# Side-chain swaps in an antibody Fv against an ArsR family regulator

The target is an ArsR family transcriptional regulator from unclassified Candidatus Bathyarchaeota.

Target sequence: MELDFVDRAILDNMQGSVGVSELADRTGFARTTVLMHLHRLERLGIVVHKKVFTGRRGRPRLLYKLKRPHPSITATANPILIEFKKLRHLCRFEKGRWCKKIKKKCTPKNCPFPIR

Starting Fv, heavy (HC) and light (LC) chains, each numbered sequentially: VH: DVQLQESGPSLVKPSQTLSLTCSVTGDTIIYKSWSWIRKFPGNRLEYMGYVNALGDTAYNPSLKSRISITRDTSKNQYYLDLNSVTTEDTATYYCANGAYGYWGQGTLVTVSA VL: DIVLTQSPATLSVTPGNSVSLSCRASQSVDDRLHWYQQKSHESPRLLIKYTDELESGIPSRFSGSGSGTDFTLSINSVETEDFGMYFCQQSNSNPWTFGGGTKLEIK

Folding the sequences together gives this model.
């Protein structure tokens, strides 16, 4: 059973009971992406949800939390790596496939950042 | 405790690029969304944009041709570059966590000849 | 862009009295409306998230209410430390926007 990057990001942002909108806002993922992964994490037995009725909104909020209160699942997760193509587009040290930070070609092997 | 600290020049000349750094301590930036917000003279706040946990960005359309937000996860920093500045870009610039949350102390940037 | 209109622009109050600050959105922001306090020479501090959720460490005299387009921040028994600027902010649609602010000052 392997958790993907989105699963790990969601779990990192779970402090107590958290709603879908808050997880989306904290990670920057779309609400639908967060919800799809939360459903998967529920099927795997990692998280649970409850409905909370606030009265004015018409629909209850769904709050999610870790099924087991022990943080070992998140503590054993490796640092999540960013895809090299995405990092290169955002990198302030890259120019013409050259890395100004390390004075070498900008390649996955030379990159000093946590990539995949 | 999560802390955000803006750094960069306090004075930039018109037509140059404004470059700021946000240093984050107390949490890793990898799994969260990080944003830039500015406050103009007269107390008007403007949300500039953010970078998400995958490194994808969303920008205020009014700035889209001029703004770039990037990050360096190994230094736990993220950055603002605003091109072709004018005196109307004079503001206090804040880094912030996500759509709402913790803000840095802010850094005043003056654009003046 | 969603325009958030805060009223009044300035609110003068004697400490100990209660006040309400209004934020009205030009279109629905669902419950994704947040409130900040900013005192002179400080960064904004989050008070209320998602309309009515009190942020950890914020005194219980602060509360939020509303839905859709009309939102209220209430301060029960204003204290001298509460004077300053208050902003509402929406995170429902890009670009995220702020209200123009309400200045809370001593009467």
């Amino acid at each position: 059973m392997e958790l993907d990057f989105v699963d790990r990001a969601i779990l990192d942002n779970m402090q107590g009971s958290v709603g879908v909108s808050e997880l989306a806002d904290r990670t920057g993922f779309a609400r639908t992406t967060v919800l799809m992964h939360l459903h998967r994490l529920e099927r795997l037995g990692i998280v649970v949800h409850k409905k909370v009725f606030t009265g004015r909104r018409g629909r209850p909020r769904l709050l999610y939390k870790l099924k087991r209160p022990h943080p070992s699942i998140t503590a054993t997760a490796n640092p999540i790596l960013i895809e090299f193509k995405k990092l290169r587009h955002l990198c302030r040290f890259e120019k013409g496939r050259w890395c100004k930070k390390i004075k070498k070609k900008c390649t996955p092997k030379n990159c000093p950042f946590p990539i995949r | 405790d999560v802390q955000l600290q803006e750094s960069g020049p306090s004075l930039v000349k018109p037509s140059q690029t404004l470059s700021l750094t946000c240093s984050v301590t107390g949490d890793t930036i990898i799994y969260k969304s990080w944003s830039w917000i500015r406050k103009f003279p007269g107390n008007r706040l403007e949300y500039m944009g953010y970078v998400n946990a995958l490194g994808d960005t969303a920008y205020n359309p009014s700035l889209k041709s001029r703004i770039s937000i990037t990050r360096d996860t190994s230094k736990n920093q993220y950055y603002l570059d605003l091109n072709s500045v004018t005196t109307e870009d004079t503001a206090t610039y804040y880094c912030a966590n996500g759509a709402y949350g913790y803000w840095g102390q802010g850094t005043l940037v003056t654009v003046s000849a | 862009d969603i325009v958030l209109t805060q009223s009044p622009a300035t609110l003068s109050v004697t400490p100990g009295n209660s006040v309400s600050l209004s934020c009205r959105a030009s279109q629905s922001v669902d419950d994704r409306l947040h409130w900040y306090q900013q005192k002179s020479h400080e960064s904004p501090r989050l008070l209320i998230k998602y309309t009515d959720e009190l942020e950890s460490g914020i005194p219980s005299r602060f509360s939020g209410s509303g839905s859709g387009t009309d939102f209220t921040l209430s301060i029960n028994s204003v204290e001298t430390e509460d004077f300053g600027m208050y902003f509402c902010q929406q995170s429902n649609s890009n670009p995220w926007t702020f209200g123009g602010g309400t200045k809370l000052e001593i009467k």

All structures and binding outcomes here are computed predictions rather than laboratory measurements.

## Trial 1: HC position 100

Glutamate in place of HC Tyr100, in CDR-H3, is predicted to be neutral and is not kept. The tyrosine hydrogen-bonds to target Glu22 and rests against Asp25, whereas glutamate forms a salt bridge with target Arg26. The pose shifts and HC Lys32 loses its salt bridge to target Asp12, so gain and loss may cancel.

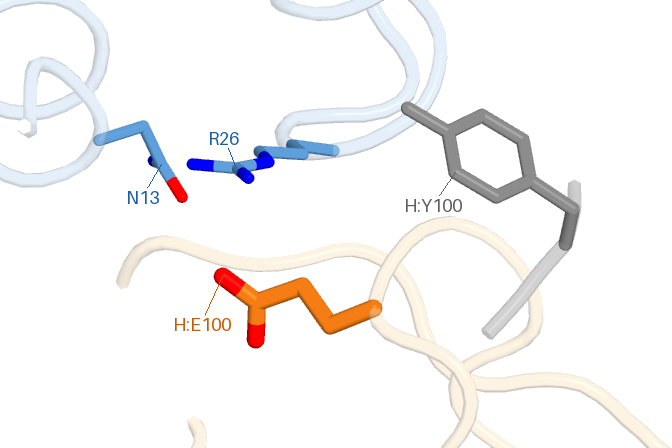
Glutamate in place of HC Tyr100 near target Asn13 and Arg26, with the old binder overlaid on the new pose (old side chain gray, new orange, target residues blue). The close-ups each come from a single predicted structure, whose polar contacts are dashed; the text counts only contacts that most of the models share.

## Trial 2: HC 31 and 54, LC 49

Serine in place of HC Tyr31, tyrosine in place of HC Leu54 and glycine in place of LC Lys49 together score far below the starting design. No reliable pose emerges. Originally, Tyr31 covers target Phe5, Ala9, Asp12 and Ile80, Leu54 meets target Phe5 and Phe29, and framework Lys49 pairs with target Glu22. Losing both a ring and a salt bridge is plausibly costly, but no swap can be singled out.

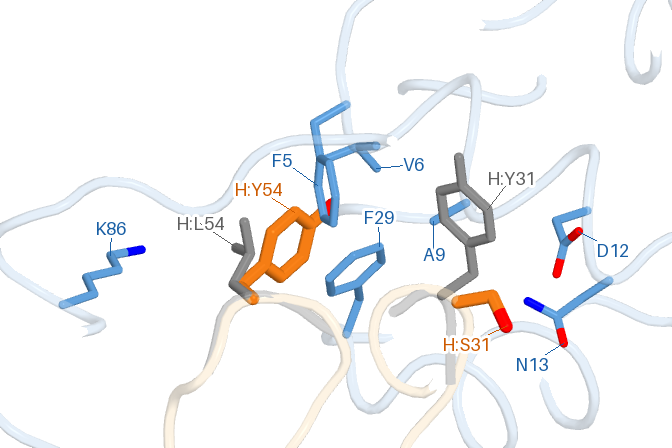
Serine in place of HC Tyr31 and tyrosine in place of HC Leu54, overlaid on the earlier pose near target Phe5, Asp12 and Phe29.

## Trial 3: HC 31 and 54, LC 31

Phenylalanine in place of both HC Tyr31 and HC Leu54, with glutamine in place of LC Asp31, is disfavored by the calculation. Both rings find nonpolar partners, but HC position 31 loses its hydrogen bond to the backbone of target Ile80. The glutamine trades a salt bridge with target Arg61 for a hydrogen bond to Arg56. These polar losses may outweigh the packing.

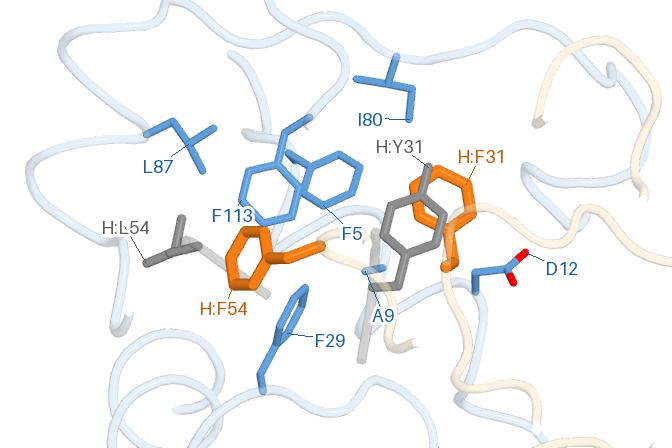
Phenylalanine in place of HC Tyr31 and HC Leu54, with target Phe5, Phe29, Ile80 and Phe113.

## Trial 4: HC 33 and 54, LC 50

Aspartate in place of HC Ser33, tyrosine in place of HC Leu54 and aspartate in place of LC Tyr50 are jointly predicted to be severely damaging. The model cannot place this variant with confidence. Ser33 normally shares a backbone hydrogen bond with target Arg26, while LC Tyr50 lies over target Ser21 and Glu22 and hydrogen-bonds to Asp25. New carboxylates could be repelled by this acidic stretch, although the tyrosine shared with trial 2 is also suspect.

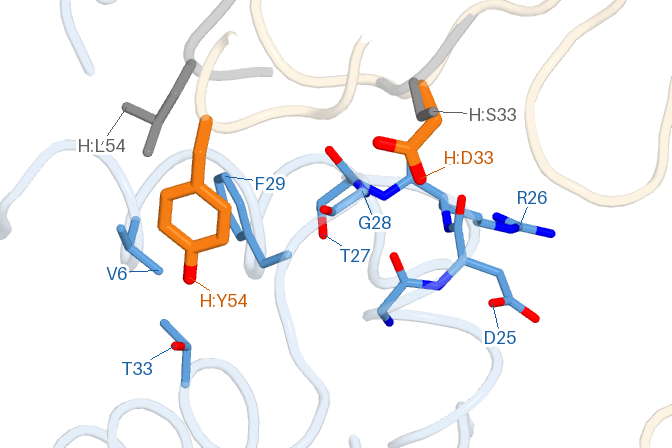
Tyrosine in place of HC Leu54 and aspartate in place of HC Ser33, overlaid on the earlier pose near target Asp25, Arg26 and Phe29.

## Trial 5: HC position 30

Arginine in place of HC Ile30, in CDR-H1, scores level with the starting design, which stays. The pose moves, but either residue touches target Phe5. Arginine's aliphatic stem can presumably stand in for isoleucine.

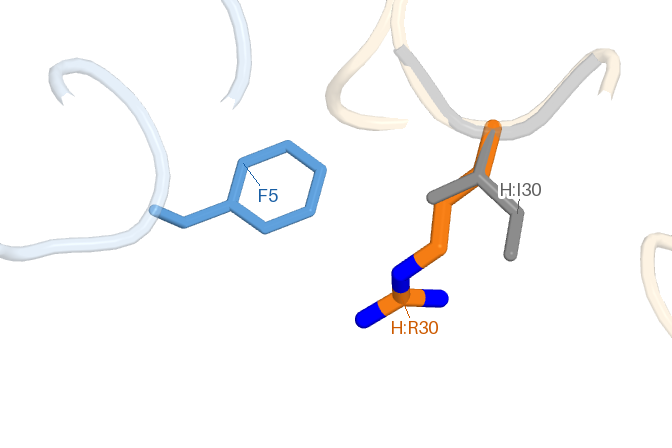
Arginine in place of HC Ile30 beside target Phe5, with the old binder overlaid on the new pose.

## Trial 6: HC 33 and 58, LC 92

Alanine in place of HC Ser33, asparagine in place of HC Ala58 and aspartate in place of LC Asn92 are predicted to be beneficial as a set, and all are carried forward. In a shifted pose, Ala33 retains the backbone bond to target Arg26 and also nestles against Thr27. LC position 92, previously without a lasting partner, gains a salt bridge and a backbone hydrogen bond to target Arg31. HC position 58 stays out of steady contact, making the other swaps likelier contributors, though neither is isolated.

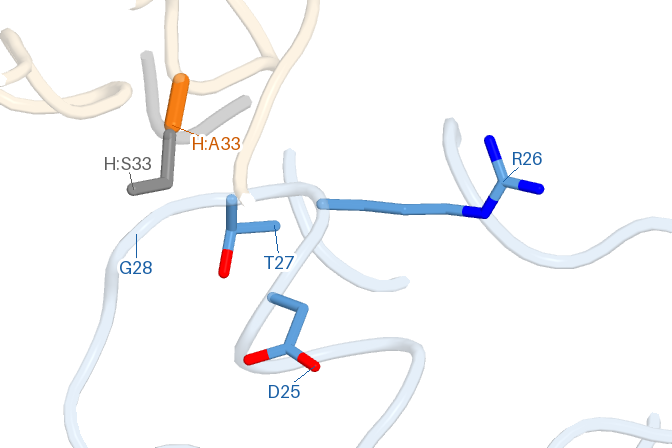
Alanine in place of HC Ser33, with target Asp25 through Gly28.

## Trial 7: HC position 30

Arginine in place of HC Ile30, now in the updated design, is predicted to be tolerated without benefit and is not adopted. Contact with target Phe5 persists, and the added charge finds no acidic partner.

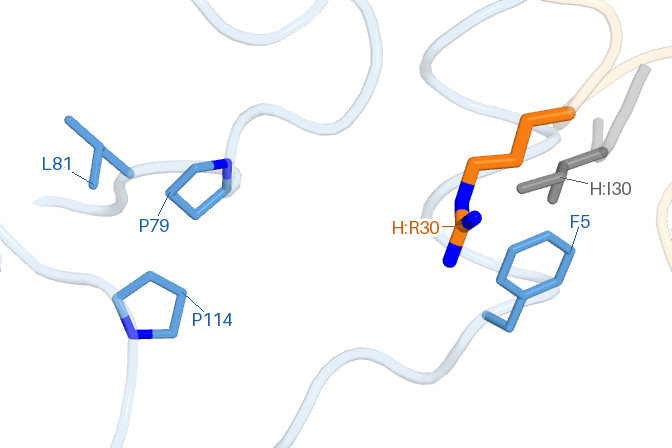
Arginine in place of HC Ile30, with target Phe5, Pro79, Leu81 and Pro114.

## Trial 8: HC position 99

Serine in place of HC Ala99 scores above the best design so far and is retained. Alanine sits against target Asp25, while serine only grazes Asp25 and Arg26, so its own contacts do not explain the gain. The benefit may be indirect: HC Tyr100 releases target Glu22 and Asp25, LC Lys49 and LC Trp96 settle against those residues, and LC Tyr50 gains a backbone hydrogen bond to target Arg61.

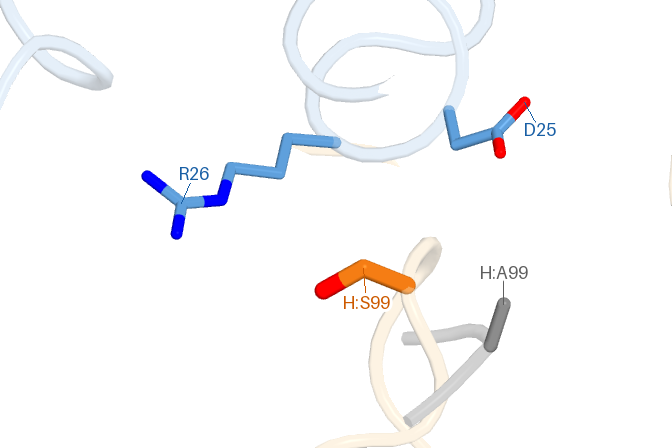
Serine in place of HC Ala99, with target Asp25 and Arg26.

## Trial 9: HC 31 and 50, LC 50

The calculation disfavors asparagine in place of HC Tyr31, leucine in place of HC Tyr50 and arginine in place of LC Tyr50. Asn31 keeps the backbone bond to target Asn13 but no longer reaches Phe5, Arg8 or Pro79, and Leu50 draws back from target Gly28. Arg50 forms a salt bridge with target Glu22 but gives up the tyrosine's hydrogen bonds, including that to Asp25. The new ion pair apparently cannot repay the combined loss of the rings.

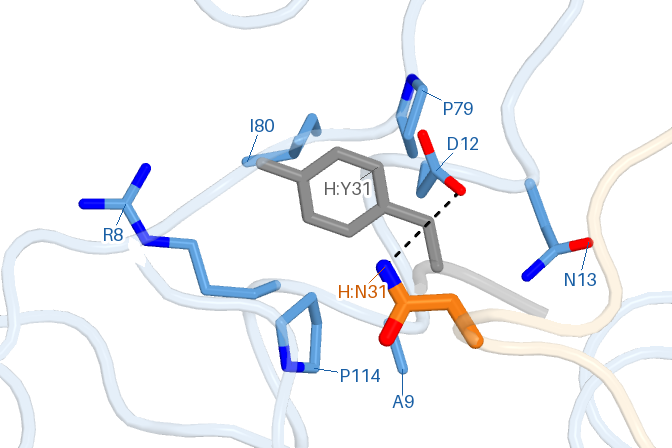
Asparagine in place of HC Tyr31, with target Arg8, Ala9, Asp12, Asn13 and Pro79.

## Trial 10: HC 28, 32 and 50

Leucine in place of HC Thr28, asparagine in place of HC Lys32 and leucine in place of HC Tyr50 are predicted to be strongly deleterious together. Position 28 has no persistent contact either way. Asn32 hydrogen-bonds to target Asn13 but lacks lysine's salt bridge to Asp12, and Leu50 again scarcely reaches target Gly28. HC Asp56 also parts from target Lys101. The lost ion pairs may matter, but the one with Asp12 disappears in trial 1 without net cost.

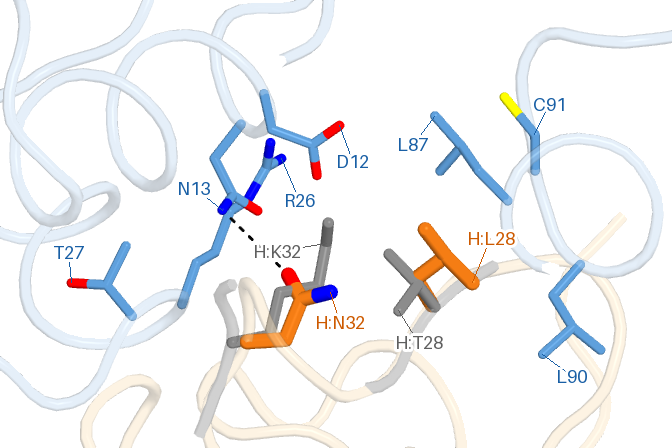
Asparagine in place of HC Lys32 and leucine in place of HC Thr28 near target Asp12, Asn13 and Leu87, with the old binder overlaid on the new pose.

## Trial 11: LC position 91

Arginine in place of LC Ser91, in CDR-L3, is predicted to be advantageous and joins the design. Serine offers target Asp25 a hydrogen bond, whereas arginine lies against it and forms a salt bridge. HC Tyr50 also gains a hydrogen bond to the backbone of target Gly28. Charge complementarity at Asp25 is the simplest explanation.

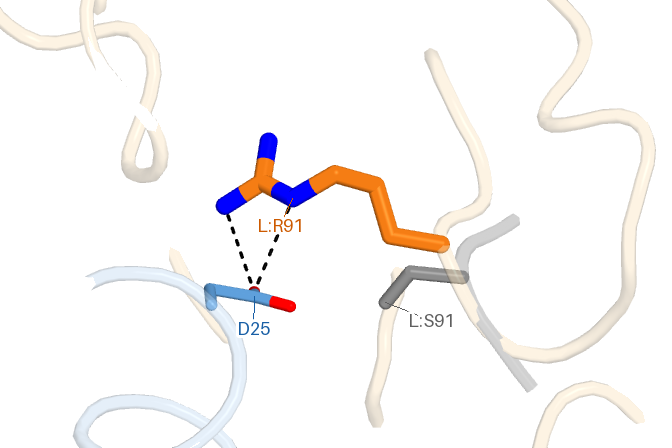
Arginine in place of LC Ser91, beside target Asp25.

## Trial 12: LC position 52

Asparagine in place of LC Asp52 is predicted to be neutral, so aspartate stays. Salt bridges to target Arg56 and Arg61 give way to a hydrogen bond with Arg61. Nearby LC Asp31 and LC Glu53 may supply enough negative charge for this basic patch.

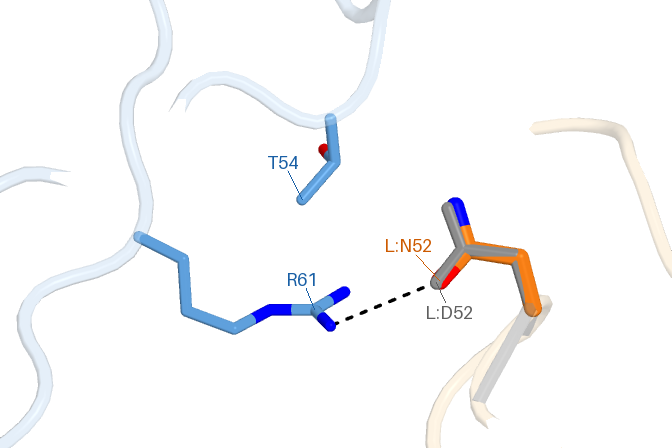
Asparagine in place of LC Asp52 near target Thr54 and Arg61, with the old binder overlaid on the new pose.

## Trial 13: HC position 52

Isoleucine in place of HC Asn52, in CDR-H2, scores below the best design so far. Both residues touch target Gly28 and Phe29, but isoleucine cannot reproduce the amide's hydrogen bond to the Gly28 backbone. HC Tyr50 loses its hold on Gly28 too, suggesting that this loop needs polar partners as well as close fit.

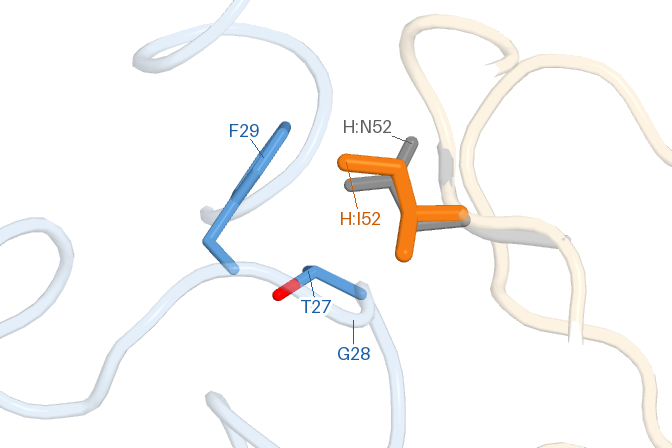
Isoleucine in place of HC Asn52 near target Thr27, Gly28 and Phe29, with the old binder overlaid on the new pose.

## Trial 14: HC position 98

Tyrosine in place of HC Gly98 is heavily disfavored by the calculation. Glycine merely brushes target Asp25. The ring reaches Arg26, but HC Ala33 separates from target Thr27 and LC Lys49 fits less closely against target Glu22. The bulk probably crowds the interface or distorts CDR-H3.

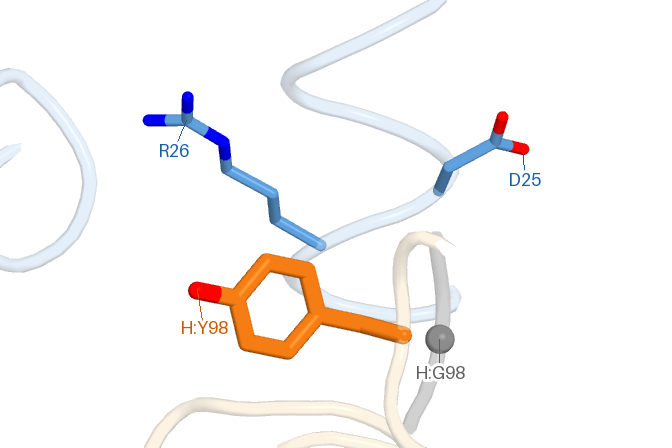
Tyrosine in place of HC Gly98 near target Asp25 and Arg26, with the old binder overlaid on the new pose.

## Trial 15: HC position 99

Threonine in place of HC Ser99 is predicted to make little difference, and serine remains. Threonine makes fuller contact with target Asp25 and Arg26, but LC Tyr50 loses its hydrogen bond to the backbone of target Glu22. As with alanine, closer contact here brings no advantage over serine.

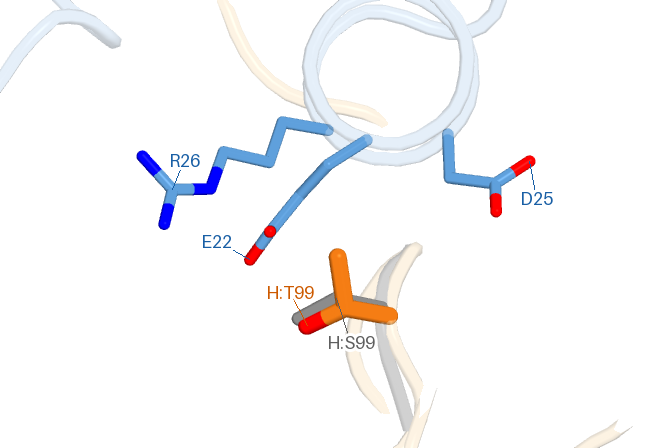
Threonine in place of HC Ser99 near target Glu22, Asp25 and Arg26, with the old binder overlaid on the new pose.

## What the target asks of a binder

The best design overall comes from trial 11 and carries HC Ala33, Asn58 and Ser99 with LC Arg91 and Asp92. It scores far above the start, with a confidently modelled interface.

Final sequence: VH: DVQLQESGPSLVKPSQTLSLTCSVTGDTIIYKAWSWIRKFPGNRLEYMGYVNALGDTNYNPSLKSRISITRDTSKNQYYLDLNSVTTEDTATYYCANGSYGYWGQGTLVTVSA VL: DIVLTQSPATLSVTPGNSVSLSCRASQSVDDRLHWYQQKSHESPRLLIKYTDELESGIPSRFSGSGSGTDFTLSINSVETEDFGMYFCQQRDSNPWTFGGGTKLEIK

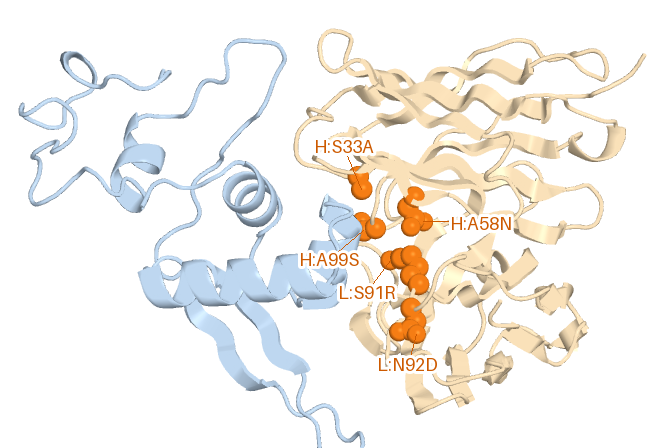
The final complex, with the target pale blue, the binder pale orange and side chains that differ from the start as orange spheres.

The predictions favor a binder that matches charges around the target stretch from Ser21 to Arg31. Single swaps support arginine at LC 91 facing target Asp25, a hydrogen-bonding amide at HC 52 facing target Gly28, and small residues in CDR-H3: glycine at 98 and serine or threonine at 99.

Grouped swaps give less certain support to alanine at HC 33, aspartate at LC 92 opposite target Arg31, lysine at HC 32 opposite target Asp12, and tyrosines at HC 31, HC 50 and LC 50. HC Leu54 covers target Phe5 and Phe29, while acidic LC residues meet target Arg56 and Arg61. HC 30, HC 100 and LC 52 each accept the alternative tried.

The calculations argue against bulk at HC 98, a purely nonpolar side chain at HC 52, and stripping away several interface tyrosines at once.